# Binding a strand-rich surface of a bacterial serine protease

The site on this serine protease from Pseudomonadota posed a mixed chemical problem. Its strands and loops presented methionine, isoleucine and valine side chains among charged residues and exposed backbone groups. A binder had to cover the greasy parts while offering partners to any polar groups it shielded from water.

Target sequence: MSDFNLSAFSDAIADVAASAAPVLASFVTHHQRTASAFHWRDGFFVTAEEAVEAGEEIELTLASGEAVKAELVGRDPSTGVALLKPASGAAGLPQLAQASAVRPGNLAIAAGSSVGTALAVFGTVGEVGPAWRSMRGGTIDRRINLAINTGGRFEGGPVLDAKGGVIGMLLFGPRRRALVMPYETIERAVATLREKGHVARGYLGAGLHPIRNGDTKGAMVMSLDDKGPAKAAGLHVGDIVIAWNGEAVHGPRELIRKLGPDSAGTTVTLGVSSGGAERDVSITIGEKPLS

Starting minibinder, 86 residues: MSEEEKLELLKENGLTKEGFNELKSMGFKIDIEKKGDKYIAKYIQEKEGEEPLIVEIEFKPISDTDAKQLRVRSFDGGKKLVEYSE

Modelled complex:
Amino acid sequence: MSDFNLSAFSDAIADVAASAAPVLASFVTHHQRTASAFHWRDGFFVTAEEAVEAGEEIELTLASGEAVKAELVGRDPSTGVALLKPASGAAGLPQLAQASAVRPGNLAIAAGSSVGTALAVFGTVGEVGPAWRSMRGGTIDRRINLAINTGGRFEGGPVLDAKGGVIGMLLFGPRRRALVMPYETIERAVATLREKGHVARGYLGAGLHPIRNGDTKGAMVMSLDDKGPAKAAGLHVGDIVIAWNGEAVHGPRELIRKLGPDSAGTTVTLGVSSGGAERDVSITIGEKPLS
Amino acid sequence: MSEEEKLELLKENGLTKEGFNELKSMGFKIDIEKKGDKYIAKYIQEKEGEEPLIVEIEFKPISDTDAKQLRVRSFDGGKKLVEYSE
Repeated sequence: MSDFNLSAFSDAIADVAASAAPVLASFVTHHQRTASAFHWRDGFFVTAEEAVEAGEEIELTLASGEAVKAELVGRDPSTGVALLKPASGAAGLPQLAQASAVRPGNLAIAAGSSVGTALAVFGTVGEVGPAWRSMRGGTIDRRINLAINTGGRFEGGPVLDAKGGVIGMLLFGPRRRALVMPYETIERAVATLREKGHVARGYLGAGLHPIRNGDTKGAMVMSLDDKGPAKAAGLHVGDIVIAWNGEAVHGPRELIRKLGPDSAGTTVTLGVSSGGAERDVSITIGEKPLS
Repeated sequence: MSEEEKLELLKENGLTKEGFNELKSMGFKIDIEKKGDKYIAKYIQEKEGEEPLIVEIEFKPISDTDAKQLRVRSFDGGKKLVEYSE
């Protein structure tokens, strides 16, 4: 009754992986490596943004083995999602369901493709944490890391739960840690890319340099766009941005992380140090395309 | 010094490749001079018909990946705007 059957367990994992096989695709990146992609919805495929370049012609090899040209609909560097539309072969492809709630220790199956051949590896969900901001300022709805032995051919492919539901897309973060771009974050990125073909970023209108002098840490204004938000707000060359809405900023990287797509058009308070004297500066964030 | 060598050295100050490229796109030329165990990085933005905008950052490497900034000065039109030092 409660007896574990290793063969049945092994077959169940294989069955979950097989459920994704019809929607998998592969392509060769600009670095001459194979990456994965998968059908999202309505004939659109998703993959890793880092695997594609703007203006690049992409040839997808579908699960059928058919090689087709794909349009790069758009790239979202803030979430790491890219959206592709193959010219043919996508009619009638299923949409994989979203995974139910996942917890650390749950089974995770990474599926990928190599020139029409379905691939799978499995491991566990290592961490599930709250929403966070990517290095390019995107809001990522959950922090999900995997404990899994996988390789670059799986990047851009789906990560499945034990029921074949999509937890998200496999990406590699710093130090090549396997992370999952969550389903709900992909959904939002896809919606934006289908509508606009790009994802915007917040724009400050200031060239920045890190400052680490004595006790002062922050982002120094090196130059100002004459018609930009920073100039309009009264920032000067030499001013050091040290806070964003009261939260400390220790350099340009932290400031850029605040300048994600959702910052555009908002008004924020910058903490600014000028010659050691601190003041608050109210600024309305502008907008620029990310790519 | 090549542009790649400049970037590698300025990364010790925490400057990213994106930041370096952005400053150059804004018209800055970046010169780095070694003086003993210290460096002086000059960020120079030429202005037509005017003295340039210059930002100087004097720093000393601590490790392969970190540096201590000793003094930062800026000049516009030959007039000093900002200075701070350790």

All structures and outcomes here were computed predictions, not measurements. Each mutant was built on the current lead, initially the starting design, and compared with it.

## The binder's C-terminus and fourth strand

Predicted binding to the target after E86V was sharply reduced. The binder's terminal Glu86 had only grazed target Asn213, yet with valine there the binder could not be placed reliably. The substitution removed a negative charge and added a hydrophobic side chain, but so slight a contact did not explain so large a loss.

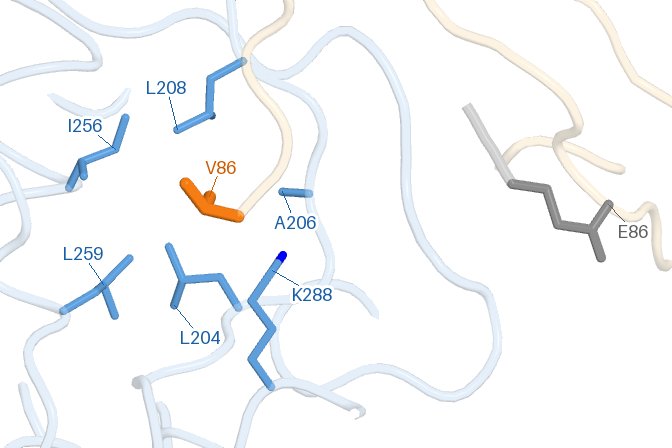
E86V with the old binder laid onto the new pose, showing the old side chain in gray, the new one in orange and target residues including Leu204, Ala206 and Leu208 in blue. Throughout, dashed lines are the polar contacts of just the one model drawn; the description keeps to bonds found in a majority of the models.

In the Q69L mutant, modelled recognition of the target was far poorer. Gln69, on the binder's fourth strand, had hydrogen-bonded to the backbone of target Pro210 and Arg212 and rested against Ile211 and Arg212, with a backbone hydrogen bond to Asn213 as well. Leucine offered similar bulk without the amide, and no dependable binding mode remained.

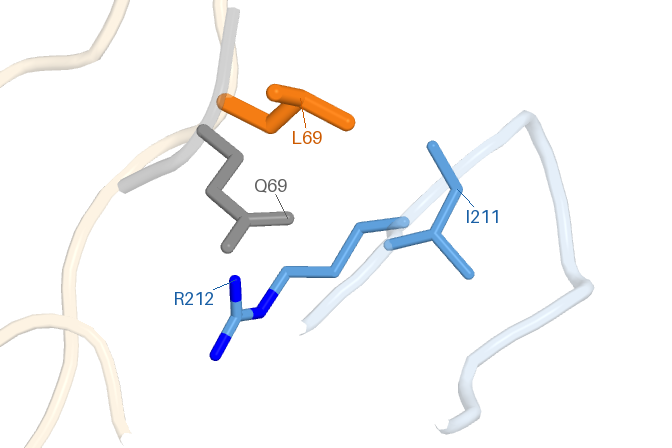
Q69L near target Ile211 and Arg212, with the old binder laid onto the new pose.

Due to Q69I, the predicted interaction was severely undermined, and the binder's position became uncertain. Isoleucine generally suits strands and might have complemented target Ile211, but its side chain could not hydrogen-bond to the target backbone as glutamine's had.

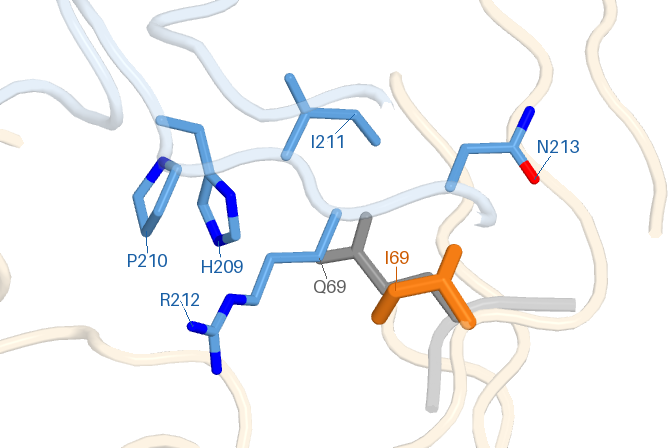
Q69I beside the target stretch from His209 to Asn213.

Introducing Q69E into the binder greatly lowered its expected affinity and left the complex poorly defined. Glutamate has nearly the shape of glutamine, but it is charged and cannot donate a hydrogen bond. Polarity alone was apparently not enough, perhaps because the target's backbone carbonyls needed a donor.

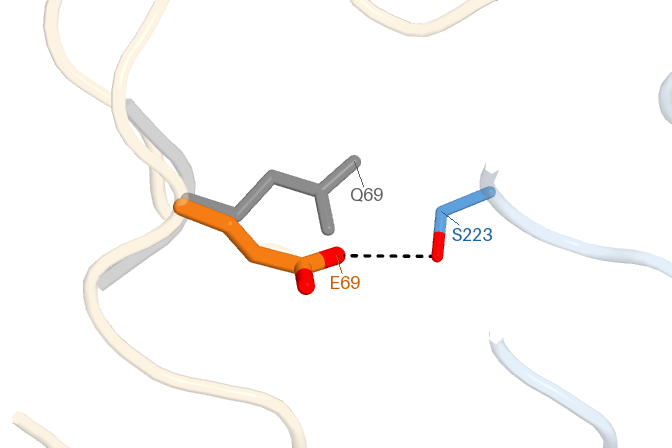
Q69E near target Ser223, with the old binder superimposed on the new pose.

Computed binding after Q69V was also much weaker, with no settled placement. Valine was too short to match glutamine's reach and had no polar group. All four replacements had removed the side-chain amide, which suggested that its bonds to the target backbone were what mattered.

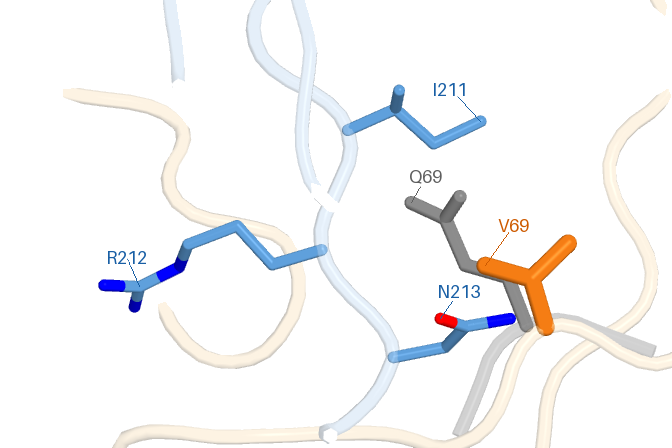
Q69V near target Ile211, Arg212 and Asn213, with the old binder laid onto the new pose.

## Around target His209 and Pro210

In the G14Y mutant, predicted recognition was poorer. Gly14, in a binder loop, had lightly brushed target Pro210 and Arg212, and the tyrosine version had no trustworthy pose. The ring may have crowded that spot, or the loop may have needed a backbone conformation that glycine adopts more easily.

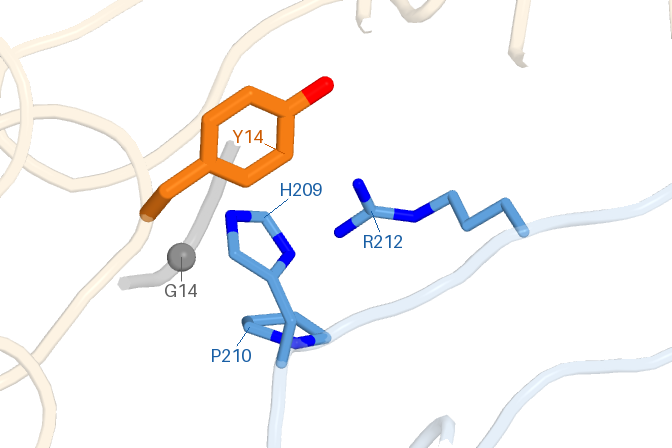
G14Y with target His209, Pro210 and Arg212.

Due to G19N, the modelled interaction was weakened and the docking became unclear. Gly19, in the binder's second helix, had made no consistent contact with the target, so the contacts offered no explanation. One possibility was that a larger residue disturbed the packing of the helix.

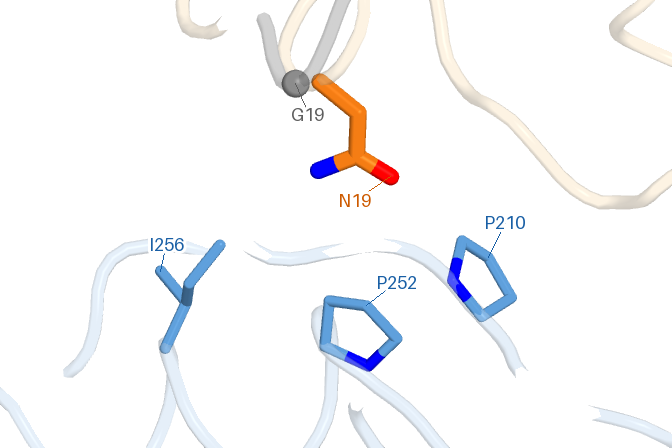
G19N with target Pro210, Pro252 and Ile256.

Introducing Y43K lowered the predicted affinity drastically. From the binder's second strand, Tyr43 had hydrogen-bonded to target His209 while lying against both His209 and Met222. Lysine, flexible and charged, probably could not replace that combination of a flat ring and a well-placed hydroxyl, and no convincing complex emerged.

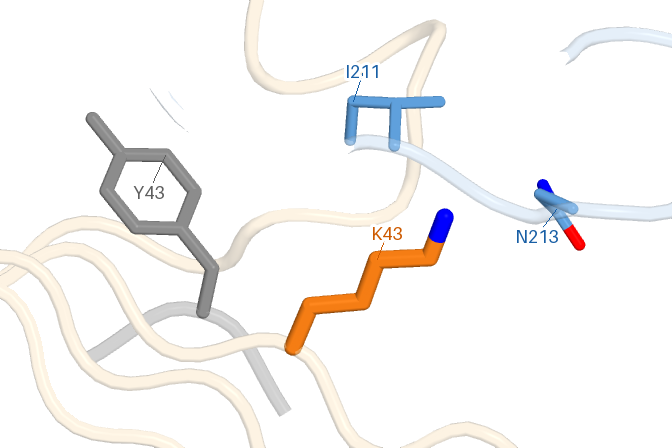
Y43K near target Ile211 and Asn213, with the old binder superimposed on the new pose.

## Beside target Asn213

Predicted binding after S85Q was essentially unchanged. Serine and glutamine alike only skimmed target Asn213 from the binder's fifth strand, so the longer side chain seemed to find nothing more to do. The substitution was not kept.

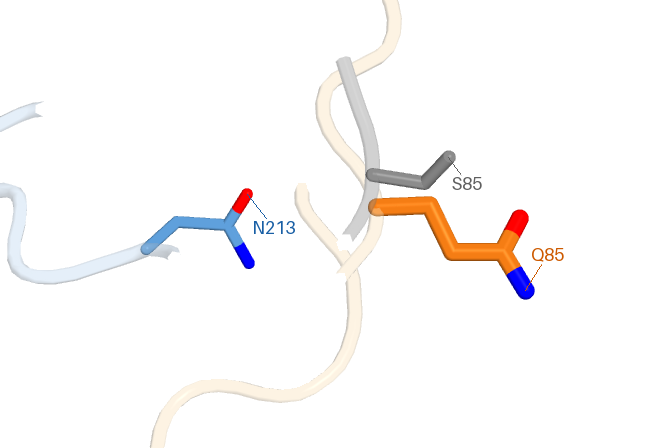
S85Q beside target Asn213.

In the L70Q mutant, computed recognition was poorer. Leu70, on the binder's fourth strand, had made only marginal contact with target Asn213, but glutamine left the bound arrangement in doubt. That contact did not account for the drop, although leucine may have helped to steady the strand bearing Gln69. The starting design remained the current lead.

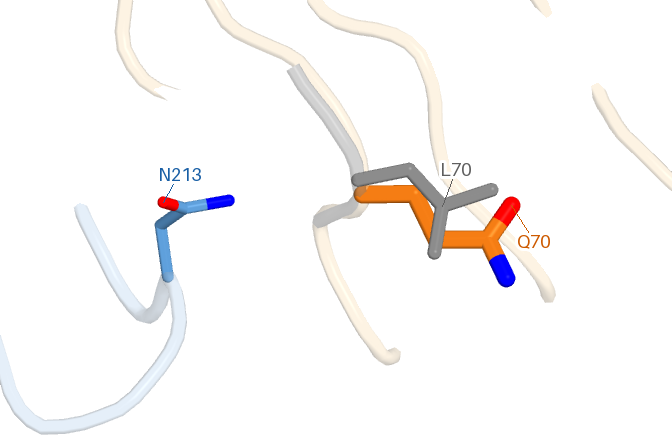
L70Q beside target Asn213.

## The binder's second helix

Due to M26R, the predicted interaction was reinforced. Binder Met26 had leaned on target Ala206 and Gly207. Arginine preserved that packing, hydrogen-bonded to the Ala206 backbone and to Ser223, and formed a salt bridge with Asp225. Its aliphatic stem apparently stood in for methionine while its guanidinium group reached polar partners nearby. This mutant became the current lead.

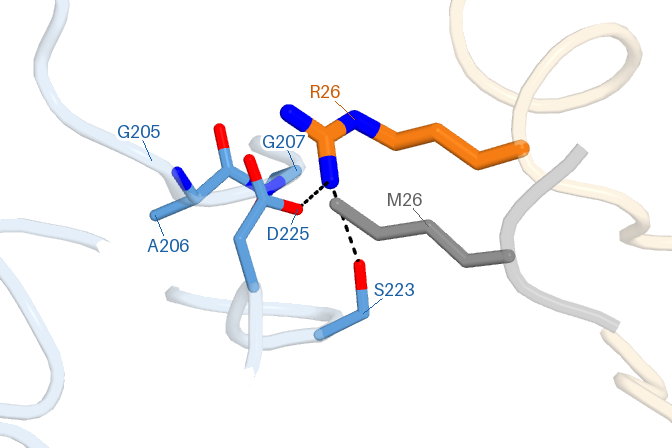
M26R with target Gly205, Ala206, Gly207, Ser223 and Asp225.

## The binder's fourth strand and first helix

Introducing D76R into that lead raised its expected affinity. Neither aspartate nor arginine at this fourth-strand position held a steady contact with the target, and binder Leu81 lost its packing against target Val237, so the contacts did not explain the gain. The charge reversal might have acted through longer-range electrostatics or the binder's own fold. D76R was carried forward with M26R.

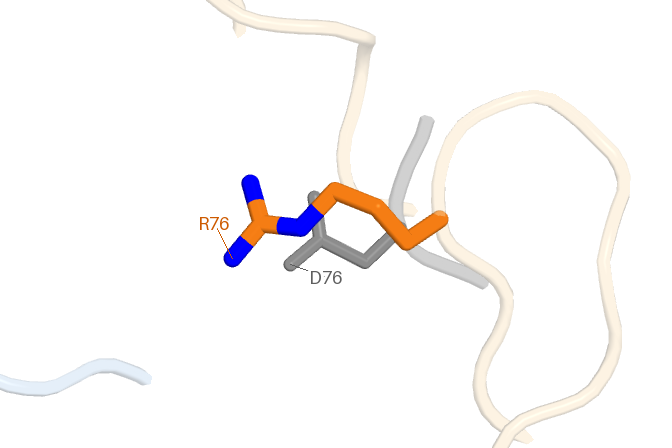
D76R, with no target residue close enough to be drawn.

Modelled binding after N13T stayed about the same. Asn13, in the binder's first helix, had glanced off target His209, Pro210 and Arg212, and threonine still brushed His209 and Pro210. Elsewhere, binder Leu53 gained packing against target Ser223, as did binder Ile57 against Met220. Meanwhile, binder Arg26 lost its hydrogen bond to Ser223, Gln69 its backbone bond to Asn213, and Val72 its contact with Ile211. These shifts may have cancelled out, and N13T was left behind.

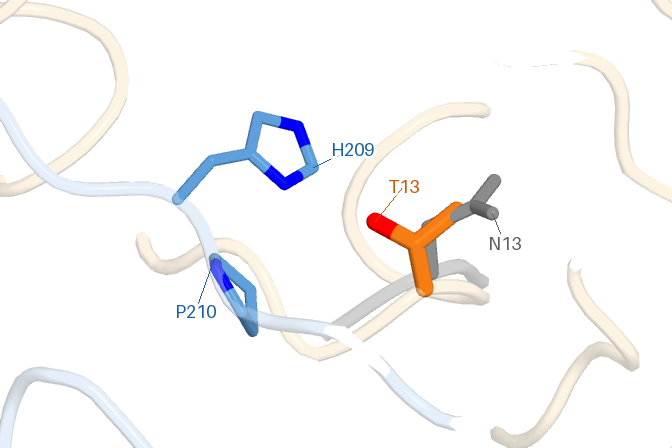
N13T with target His209 and Pro210.

In the S74F mutant, predicted recognition was better. Ser74, on the binder's fourth strand, had scarcely reached target Val237, whereas phenylalanine spread across Met220, Met222, Val237 and Gly238. Aromatic rings pack well against methionine, and covering this nonpolar patch was the likely benefit. Binder Leu70 and Ser85 also gained backbone hydrogen bonds to target Asn213, and binder Tyr84 settled against Ile211. S74F joined M26R/D76R in the current lead.

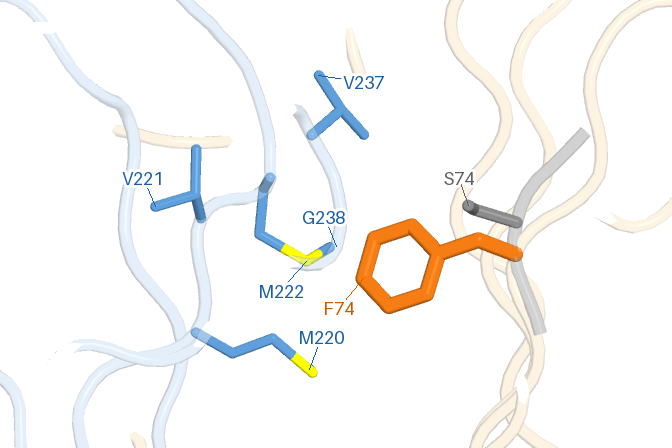
S74F with target Met220, Val221, Met222, Val237 and Gly238.

Introducing L70D kept the computed affinity roughly level. Aspartate retained the backbone hydrogen bond to target Asn213, which required no particular side chain, although binder Ser85 lost its own. Since glutamine here had hurt the starting design, either the newer interface was more forgiving or the two replacements behaved differently, and no simple need for hydrophobicity fitted both. L70D was not adopted.

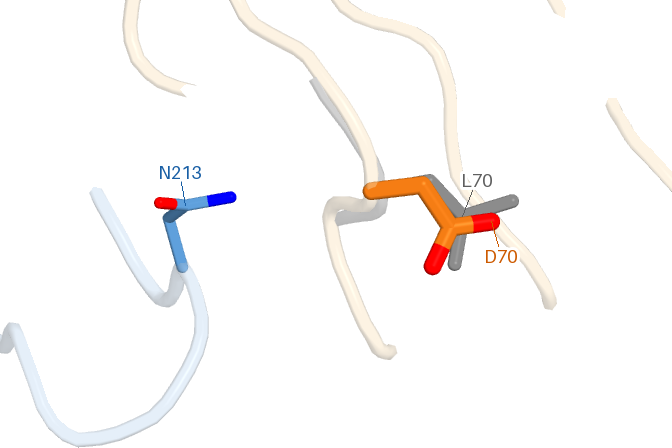
L70D beside target Asn213.

## The whole interface

The best design was M26R/S74F/D76R, which ranked far above the start and had a confidently predicted interface.

Final sequence: MSEEEKLELLKENGLTKEGFNELKSRGFKIDIEKKGDKYIAKYIQEKEGEEPLIVEIEFKPISDTDAKQLRVRFFRGGKKLVEYSE

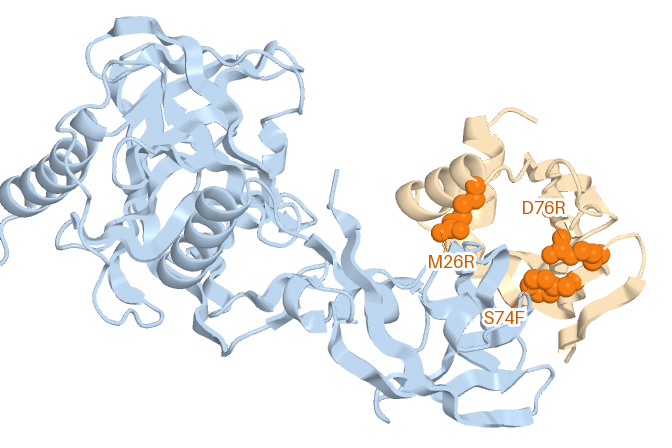
The final complex, with the target in pale blue, the binder in pale orange and the M26R/S74F/D76R side chains as orange spheres.

The predictions favored a binder that covered the target's nonpolar surface and satisfied the polar groups around it. That meant a glutamine amide at binder position 69 for the backbone of target Pro210 and Arg212, and a tyrosine at 43 for His209 and Met222. It also meant a large hydrophobic ring at 74 over Met220, Met222 and Val237, and a long, positive side chain at 26 that could reach Ser223 and Asp225. Arginine was preferred to aspartate at 76, for no visible reason. Binder Leu15, Leu23, Phe28, Leu53, Val55, Ile57, Val72, Val82 and Tyr84 supplied further packing, and Asp66 paired with target Arg212, though none of these was varied.

The changes to avoid, by these predictions, were aliphatic or acidic residues at binder position 69, lysine at 43, and the larger residues tried in place of Gly14 and Gly19. Light contact was no guarantee that a position was free to change: threonine at 13, aspartate at 70 and glutamine at 85 were tolerated, but glutamine at 70 and especially valine at 86 were disfavored in the starting design.